How does a small protein hold on to a surface where oily side chains sit right beside charges and exposed backbone? This site on lachrymatory factor synthase, the plant enzyme known for making the onion's tear-inducing compound, poses that problem. Covering nonpolar groups is generally favorable, but any polar group that loses its water needs a new partner. The binder here is a minibinder of 78 residues. All structures and binding changes described are computed predictions, not measurements.

Target sequence: MAIEPHMKWEGKVCAKLTGHSADQVWPLLEDFFSLHKWIPTLDTCRQVEGVLGQPGCIRYCAGNVLPSDGSGETMINWATEKLLAIDPVKRCFSYEIVENNIGFNSYVATMKVLKDEEEEGCKIEWLFVVDPVEGWKLEDLVSFYNSSLQVMAKRMEEALQATEQT

Starting binder sequence: DDINLSDFEDIEELREYLKNEARKFFMKFYKRVQRVKNKKGGSKKFSSSIRLFYIAYQVFQYKIEEKVKEIKKKREKQ

Predicted structure:
Amino acid sequence: MAIEPHMKWEGKVCAKLTGHSADQVWPLLEDFFSLHKWIPTLDTCRQVEGVLGQPGCIRYCAGNVLPSDGSGETMINWATEKLLAIDPVKRCFSYEIVENNIGFNSYVATMKVLKDEEEEGCKIEWLFVVDPVEGWKLEDLVSFYNSSLQVMAKRMEEALQATEQT
Amino acid sequence: DDINLSDFEDIEELREYLKNEARKFFMKFYKRVQRVKNKKGGSKKFSSSIRLFYIAYQVFQYKIEEKVKEIKKKREKQ
């Protein structure tokens, strides 16, 4: 018996990248199999099905975590994610989690790179829709996504700056 | 949240302060996740909710290091 009705959780987080255009940033996100470059908790992000840039392709994302409780046992956390749609002109794509061991169910997300009209730069917008995560609150998940996106944006800025300085 | 991070003269003291505040916050979070899991007859070692918790903690630790690096760079340029 279902204990309570399922309500979908929705969240949207944004990060600005000053000094870099949407055209500079979008290719970094567009490379569906390079996510581990931007999310430091991932050790691996690799193609497991389909062709890069085509809806239906699937990436396997995984990382190792050593719990802070001092157990000494490493956890491997993983998700497989399928590209649902991509529009390089609008600089957005959507994806879903097919399978994972981190507690996401019925997860769909959209990432966009938008021009920042008031400053020379752009912003990344990350929208998600998912079933409630057991033991969490929506605000916790939104905060986690926001922190993850800020780290990602910073890493992208550093990578682009390194390319410019040679 | 209301502490002025520029009040720290020693970068290592700043890093330690931020890590301790994060640890306090995440310990409360961890205990809440454990209580909810136990109420629902939670599984043994590491549920999916706990896995996600540790990922979130790791992300926050990376965020701290980036902030420390940013402040260090600003001081070196002044």
């Amino acid at each position: 018996m279902a204990i309570e009705p399922h309500m979908k959780w929705e969240g949207k987080v944004c990060a600005k990248l000053t000094g870099h255009s949407a055209d500079q940033v979008w290719p970094l996100l567009e490379d569906f199999f390079s996510l581990h470059k931007w999310i430091p908790t991932l050790d691996t992000c690799r193609q497991v099905e389909g062709v890069l840039g085509q809806p239906g392709c699937i990436r396997y994302c995984a990382g190792n975590v050593l719990p802070s409780d001092g157990s000494g046992e490493t956890m491997i956390n993983w998700a497989t994610e399928k590209l649902l749609a991509i529009d390089p002109v609008k600089r957005c794509f959507s994806y879903e989690i097919v399978e994972n061991n981190i507690g996401f169910n019925s997860y769909v997300a959209t990432m966009k790179v938008l021009k920042d009209e008031e400053e020379e730069g752009c912003k990344i917008e990350w929208l998600f829709v998912v079933d409630p995560v057991e033991g969490w609150k929506l605000e916790d998940l939104v905060s986690f996504y926001n922190s993850s996106l800020q780290v990602m944006a910073k890493r992208m800025e550093e990578a682009l700056q390194a390319t410019e300085q040679t | 949240d209301d502490i002025n991070l520029s009040d720290f003269e020693d970068i290592e003291e700043l890093r330690e302060y931020l890590k301790n505040e994060a640890r306090k916050f995440f310990m409360k979070f961890y205990k809440r996740v454990q209580r909810v899991k136990n109420k629902k007859g939670g599984s043994k070692k590491f549920s999916s909710s706990i896995r996600l918790f540790y990922i979130a903690y790791q992300v926050f630790q990376y965020k701290i290091e980036e902030k420390v690096k940013e402040i260090k760079k600003k001081r070196e340029k002044q």

In the starting model, the binder's second helix lays Leu52, Ile55, Ala56 and Val59 across a patch formed by the target's Ile102, Phe104, Trp136 and Phe144. The first helix meets the target around Trp136, Lys137 and Asp140. Each trial alters the running best, initially this starting design, and is compared with it.

Trial 1 makes two swaps in the second helix, K63P and K69Q. The variant's predicted affinity for the target decreases. The binder's Lys63 rests against target Ser147 and its Lys69 forms a salt bridge with target Glu158, whereas neither replacement keeps a steady contact. New packing by the binder's Ala56 and Phe60 does not compensate. Proline lacks the backbone hydrogen that a helix relies on, so distortion is a plausible cost, but it cannot be separated from the lost salt bridge. Both swaps are dropped.

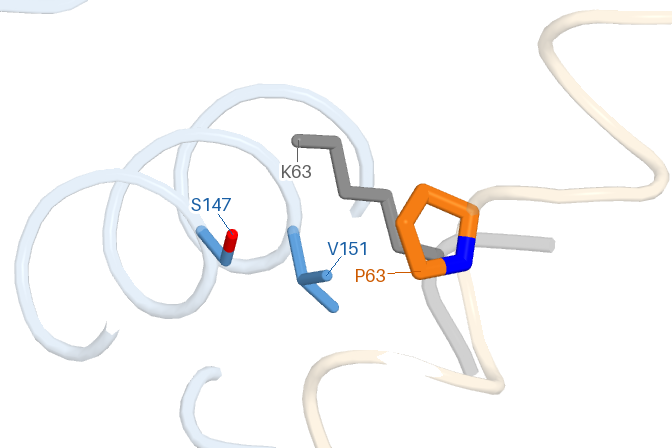
The K63P swap near target Ser147 and Val151, with the old side chain in gray, the new one in orange and target residues in blue. Dashes in these pictures mark polar contacts in a single prediction; a bond that most other predictions lack is treated as absent in the text.

Trial 2 makes R32Y in the first helix. What happens to predicted binding is that it goes down sharply. The binder's Arg32 forms a salt bridge with target Asp140 and lies against target Lys137, despite their shared positive charge. With tyrosine, the binder cannot be placed reliably, so there are no new contacts to read. A neutral ring cannot replace the charge pair, which may explain the loss. Arg32 stays.

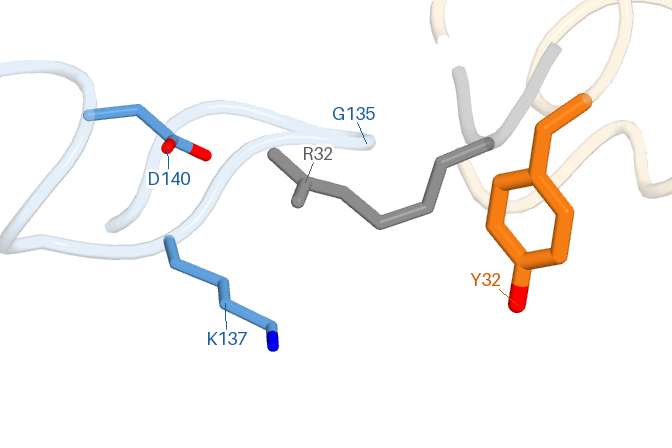
The R32Y variant laid onto the earlier design's pose, beside target Gly135, Lys137 and Asp140.

Trial 3 combines L52G and E66A in the second helix. This pair greatly weakens predicted affinity for the target. The binder's Leu52 nestles among target Ile102, Phe104, Trp136 and Phe144, while its Glu66 sits near the like charge of target Glu158. The variant has no trustworthy bound arrangement. Glycine is the likelier culprit, since it removes a hydrophobic side chain and loosens helices, but neither swap is tested alone. Neither is kept.

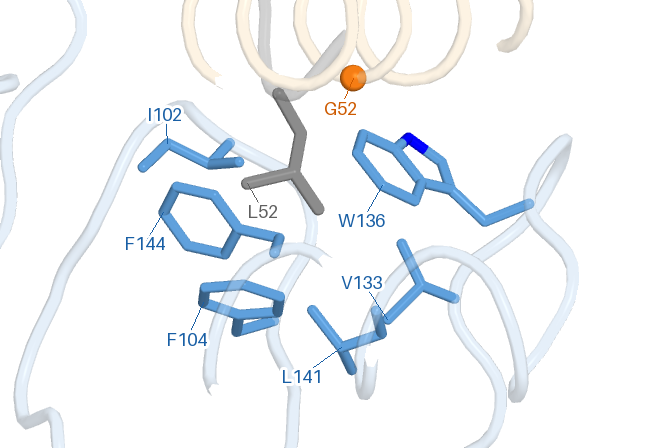
The L52G swap among target Ile102, Phe104, Val133, Trp136, Leu141 and Phe144.

Trial 4 makes R32D in the first helix. The variant's computed affinity decreases. Where the binder's arginine reaches target Lys137 and Asp140, aspartate makes no lasting contact. The binder's Phe29 and Val36 also lose touch with target Asp140 and Gly135, respectively. A negative charge might seem a good match for the target's lysine, but aspartate is probably too short to benefit and may be repelled by Asp140. The starting design remains the running best.

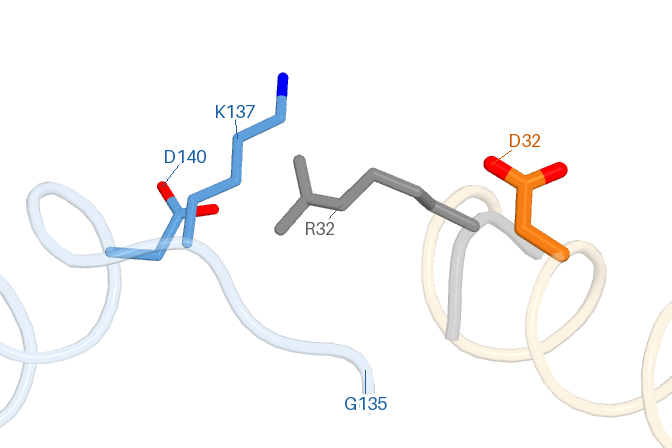
The R32D swap beside target Gly135, Lys137 and Asp140.

Trial 5 makes S48P at the beginning of the second helix. With this swap, modelled binding goes up. The binder's Ser48 hydrogen-bonds to the backbone of target Asn101 and touches target Ile102. Proline keeps only the Ile102 contact, and binder Val36 loses its contact with target Gly135, so the contacts do not explain the gain. One possibility is that proline, often comfortable in a helix's first turn, steadies the backbone in its bound shape. S48P is carried forward.

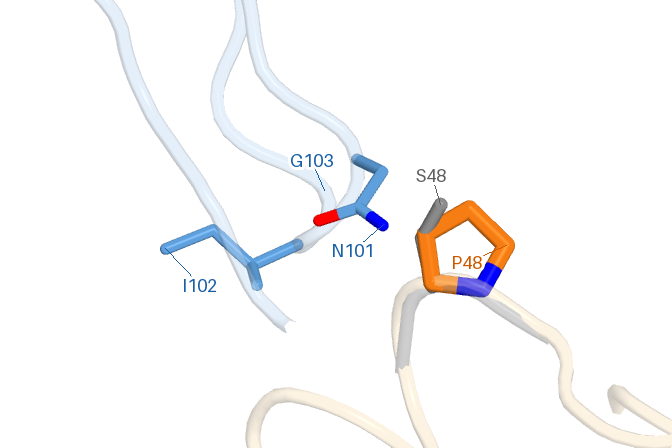
The S48P swap beside target Asn101, Ile102 and Gly103.

Trial 6 makes S49K, one residue along. The swap weakens predicted affinity for the target. In the running best, binder Ser49 hydrogen-bonds to the backbone of target Glu134 and uses its own backbone to bond with target Trp136. Lysine only grazes those residues. Elsewhere, binder Val36 loses contact with target Glu134, and binder Lys63 loses a hydrogen bond to target Ser147. A long side chain apparently cannot reproduce serine's close fit to this loop, even with an acidic residue nearby. Ser49 stays.

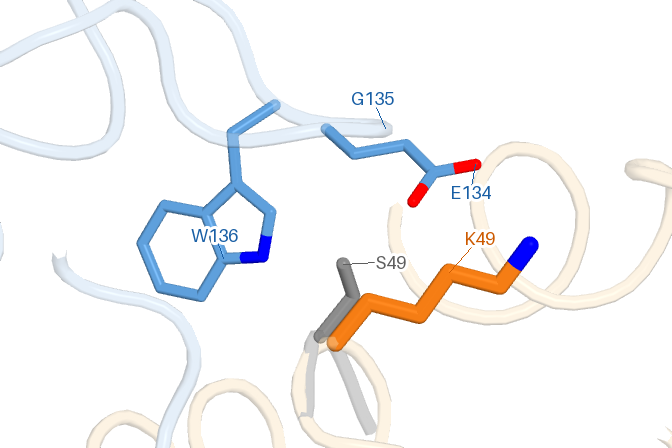
The S49K swap beside target Glu134, Gly135 and Trp136.

Trial 7 makes A56H in the second helix. The variant's predicted affinity increases. The binder's alanine touches only target Phe144, while histidine reaches Trp136 and Ser143 as well. Binder Val59 also gains a contact with target Thr41. The likely explanation is that alanine leaves room unused, and a flat, partly polar ring suits a space bordered by aromatic side chains and a hydroxyl. A56H joins S48P in the running best.

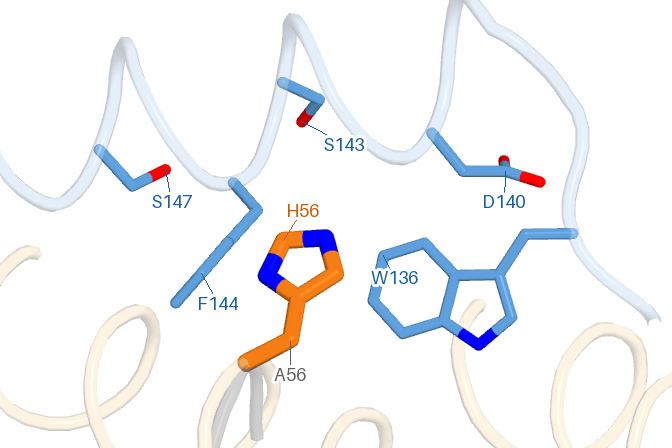
The A56H swap among target Trp136, Asp140, Ser143, Phe144 and Ser147.

Trial 8 makes F46W in the loop between the binder's two interface helices. What happens to computed binding is that it stays about where it is. Both rings lie against target Pro67 and Met75. Binder Val36 regains its contact with target Gly135, while a salt bridge between binder Lys45 and target Glu73 disappears. The larger ring finds no additional partner, suggesting that phenylalanine already covers the useful surface. The swap is not kept.

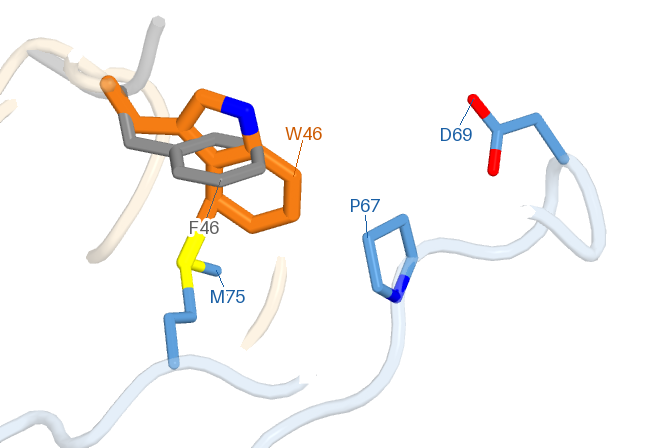
The F46W swap near target Pro67, Asp69 and Met75.

Trial 9 makes Y62I in the second helix. This leaves predicted affinity roughly as is. Isoleucine touches target Pro40 and Val151 just as tyrosine does, so nonpolar bulk may be enough here. Farther along, binder Glu66 loses its contact with target Lys154 and its unfavorable closeness to Glu158, and binder Lys69 loses its salt bridge to that same glutamate. These changes may offset one another or simply matter little. Tyr62 stays.

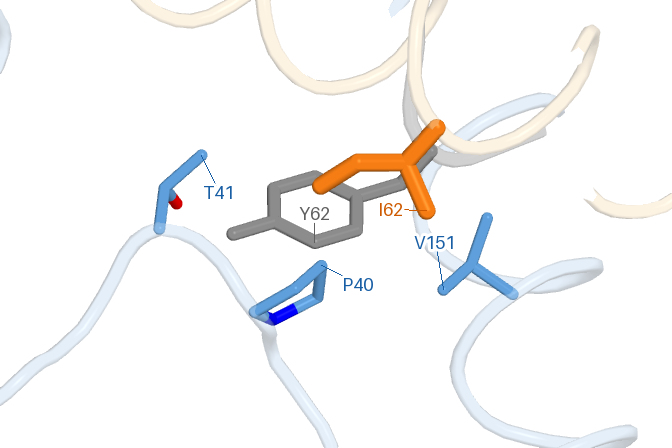
The Y62I swap near target Pro40, Thr41 and Val151.

Trial 10 makes R32Y again, now alongside Pro48 and His56. The variant's modelled affinity decreases steeply. Here the binder's Arg32 hydrogen-bonds to the backbone of target Gly135, besides meeting Lys137 and pairing with Asp140. With tyrosine, the binder's placement is once more uncertain. The gains on the second helix do not seem to make this arginine dispensable, and the running best is unchanged.

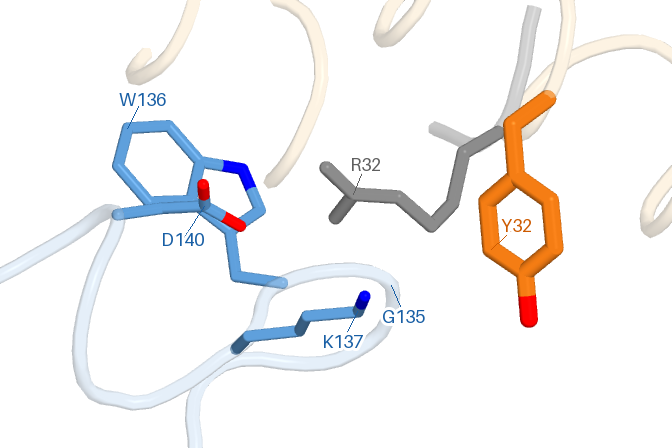
The R32Y variant laid onto the earlier design's pose, near target Gly135, Trp136, Lys137 and Asp140.

Trial 11 makes H56I in the second helix. With this swap, predicted binding goes down. Isoleucine retains histidine's contacts with target Trp136 and Phe144 but misses Ser143. On the binder's first helix, Phe29 loses target Trp136 and Asp140, and Arg32 no longer rests on target Lys137. New contacts from binder Phe53 to target Trp136 and from binder Tyr62 to target Arg155 do not make up the difference. Since histidine outperforms both alanine and isoleucine, its shape or polarity probably matters more than greasiness. His56 stays.

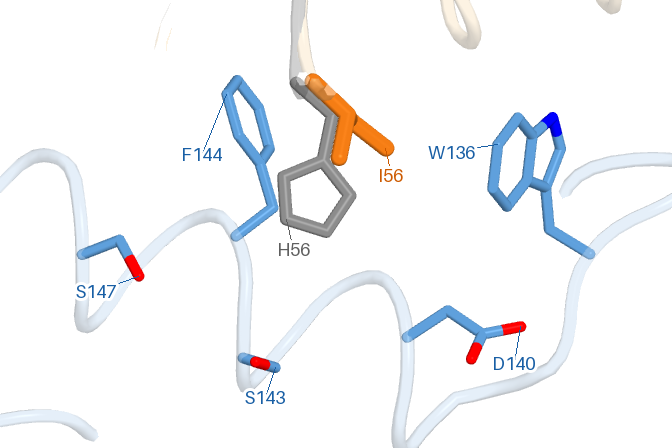
The H56I swap among target Trp136, Asp140, Ser143, Phe144 and Ser147.

Trial 12 combines S49G and L52M early in the second helix. Together they greatly weaken computed affinity. Binder Gly49 keeps the backbone hydrogen bond to target Trp136 but lacks serine's bond to Glu134. Binder Met52 retains leucine's target partners except Val133. The binder's Val36 and Pro48 gain contacts with target Gly135 and Gly103, respectively. These modest changes hardly account for so large a drop. Added flexibility may contribute, though the blame cannot be divided between the swaps. Both are dropped.

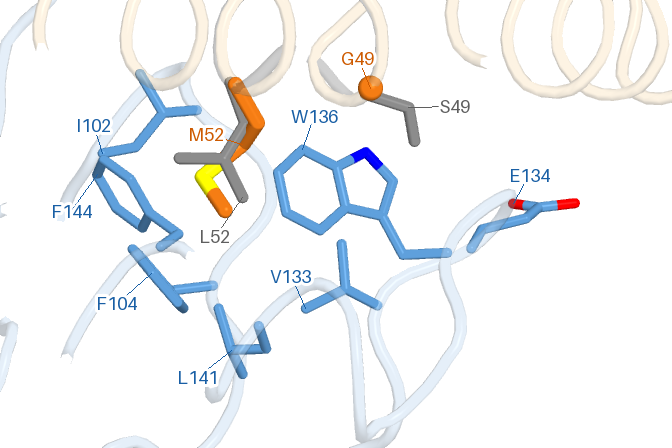
The L52M and S49G swaps near target Ile102, Phe104, Val133, Glu134, Trp136 and Phe144.

Trial 13 combines F29K and R32K in the first helix. The variant's predicted affinity decreases sharply. Binder Lys29 gains a salt bridge to target Asp140 but gives up phenylalanine's contact with Trp136. Binder Lys32 loses arginine's bonds to target Gly135 and Asp140 and its packing on Lys137, leaving only the nearby like charge. Positive charge alone thus seems a poor substitute for an aromatic ring and arginine's forked hydrogen-bonding tip, although either swap could dominate. Neither is kept.

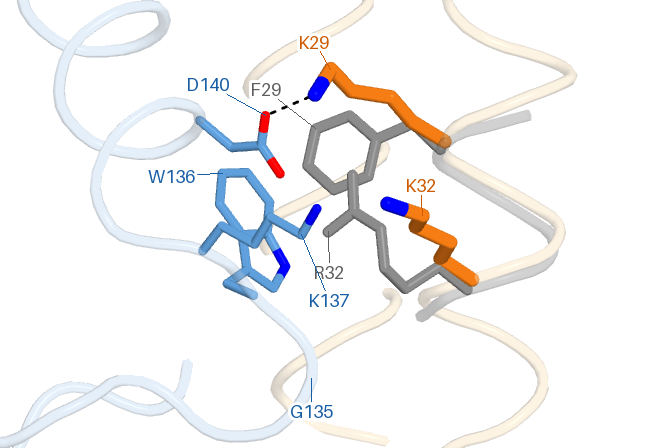
The R32K and F29K swaps beside target Gly135, Trp136, Lys137 and Asp140.

Trial 14 pairs V33A in the first helix with I55V in the second. What happens to modelled binding is that it goes down a long way. Binder Val33 only brushes target Gly135 and Trp136, and alanine brushes Gly135 alone. At binder position 55, valine keeps target Asn77 and Phe144 but trades Ile102 for Thr41. Despite some gains elsewhere, the binder's Phe29 and Ser49 lose their links to target Trp136, and its His56 loses target Ser143. Trimming both side chains may shift how the helices sit, but their separate effects are unknown. Both swaps are dropped.

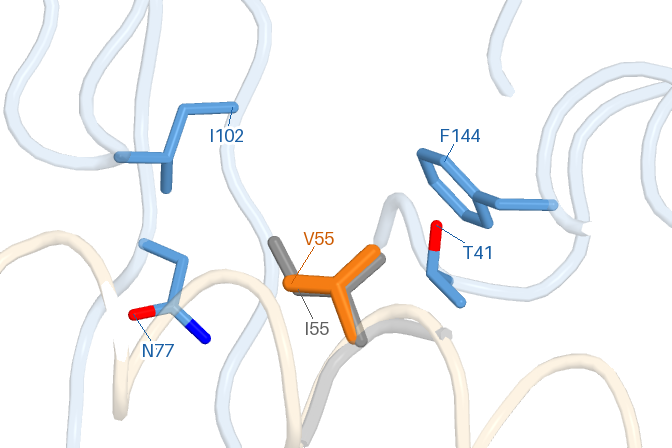
The I55V swap among target Thr41, Asn77, Ile102 and Phe144.

Trial 15 pairs F25Y in the first helix with K63D in the second. This pair improves predicted affinity for the target. Binder Phe25 has no steady target contact, whereas tyrosine, with its added hydroxyl, hydrogen-bonds to target Asp140. Binder Asp63 stays against target Ser147, as lysine does, and adds a hydrogen bond to it. Binder Glu70 gains a salt bridge with target Lys154, while binder Val59 loses target Thr41. The new polar links plausibly explain the gain, though neither swap can claim it alone. Both are carried forward.

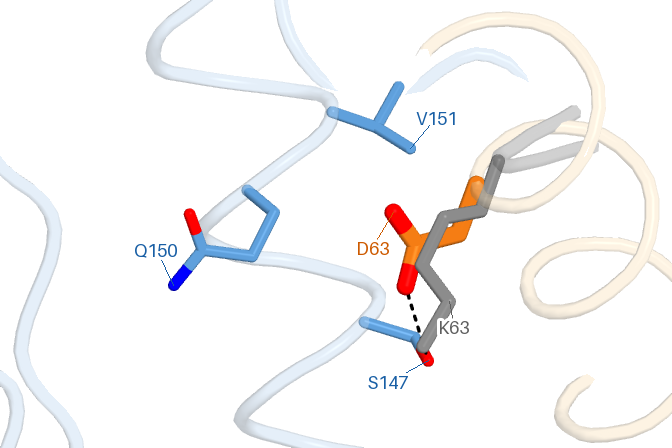
The K63D swap near target Ser147, Gln150 and Val151.

The best design overall carries F25Y, S48P, A56H and K63D. It is predicted to bind far better than the starting design, and its interface is modelled with confidence.

Final binder sequence: DDINLSDFEDIEELREYLKNEARKYFMKFYKRVQRVKNKKGGSKKFSPSIRLFYIHYQVFQYDIEEKVKEIKKKREKQ

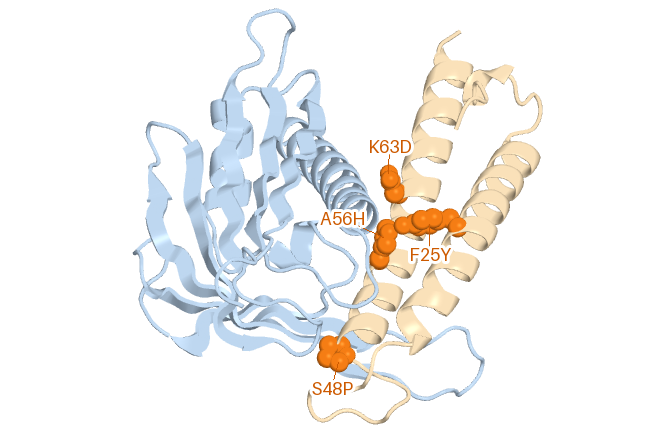
The whole final complex, with the target in pale blue, the binder in pale orange and the side chains that differ from the start as orange spheres.

For this target, the predictions favor a closely fitted nonpolar center bordered by well-placed polar groups. On the binder, Leu52 and Ile55 cover the target's Ile102 and Phe144, while Phe29 and His56 bring rings against target Trp136. Around them, the favored binder residues are arginine at 32 to reach target Asp140 and Gly135, a small serine at 49 to bond with the target's loop, and proline at 48 to begin the helix. Binder Tyr25 and Asp63, favored as a pair, add hydrogen bonds to target Asp140 and Ser147. There is more latitude at binder position 46, where either tested aromatic serves, and at 62, where isoleucine does about as well as tyrosine.

The predictions disfavor replacing the binder's Arg32, putting lysine at 49, or using alanine or isoleucine at 56. On the less certain evidence of paired swaps, they also discourage glycine at 49 or 52, methionine at 52, lysine at 29, smaller side chains at 33 and 55, and a proline deep in the second helix together with loss of Lys69.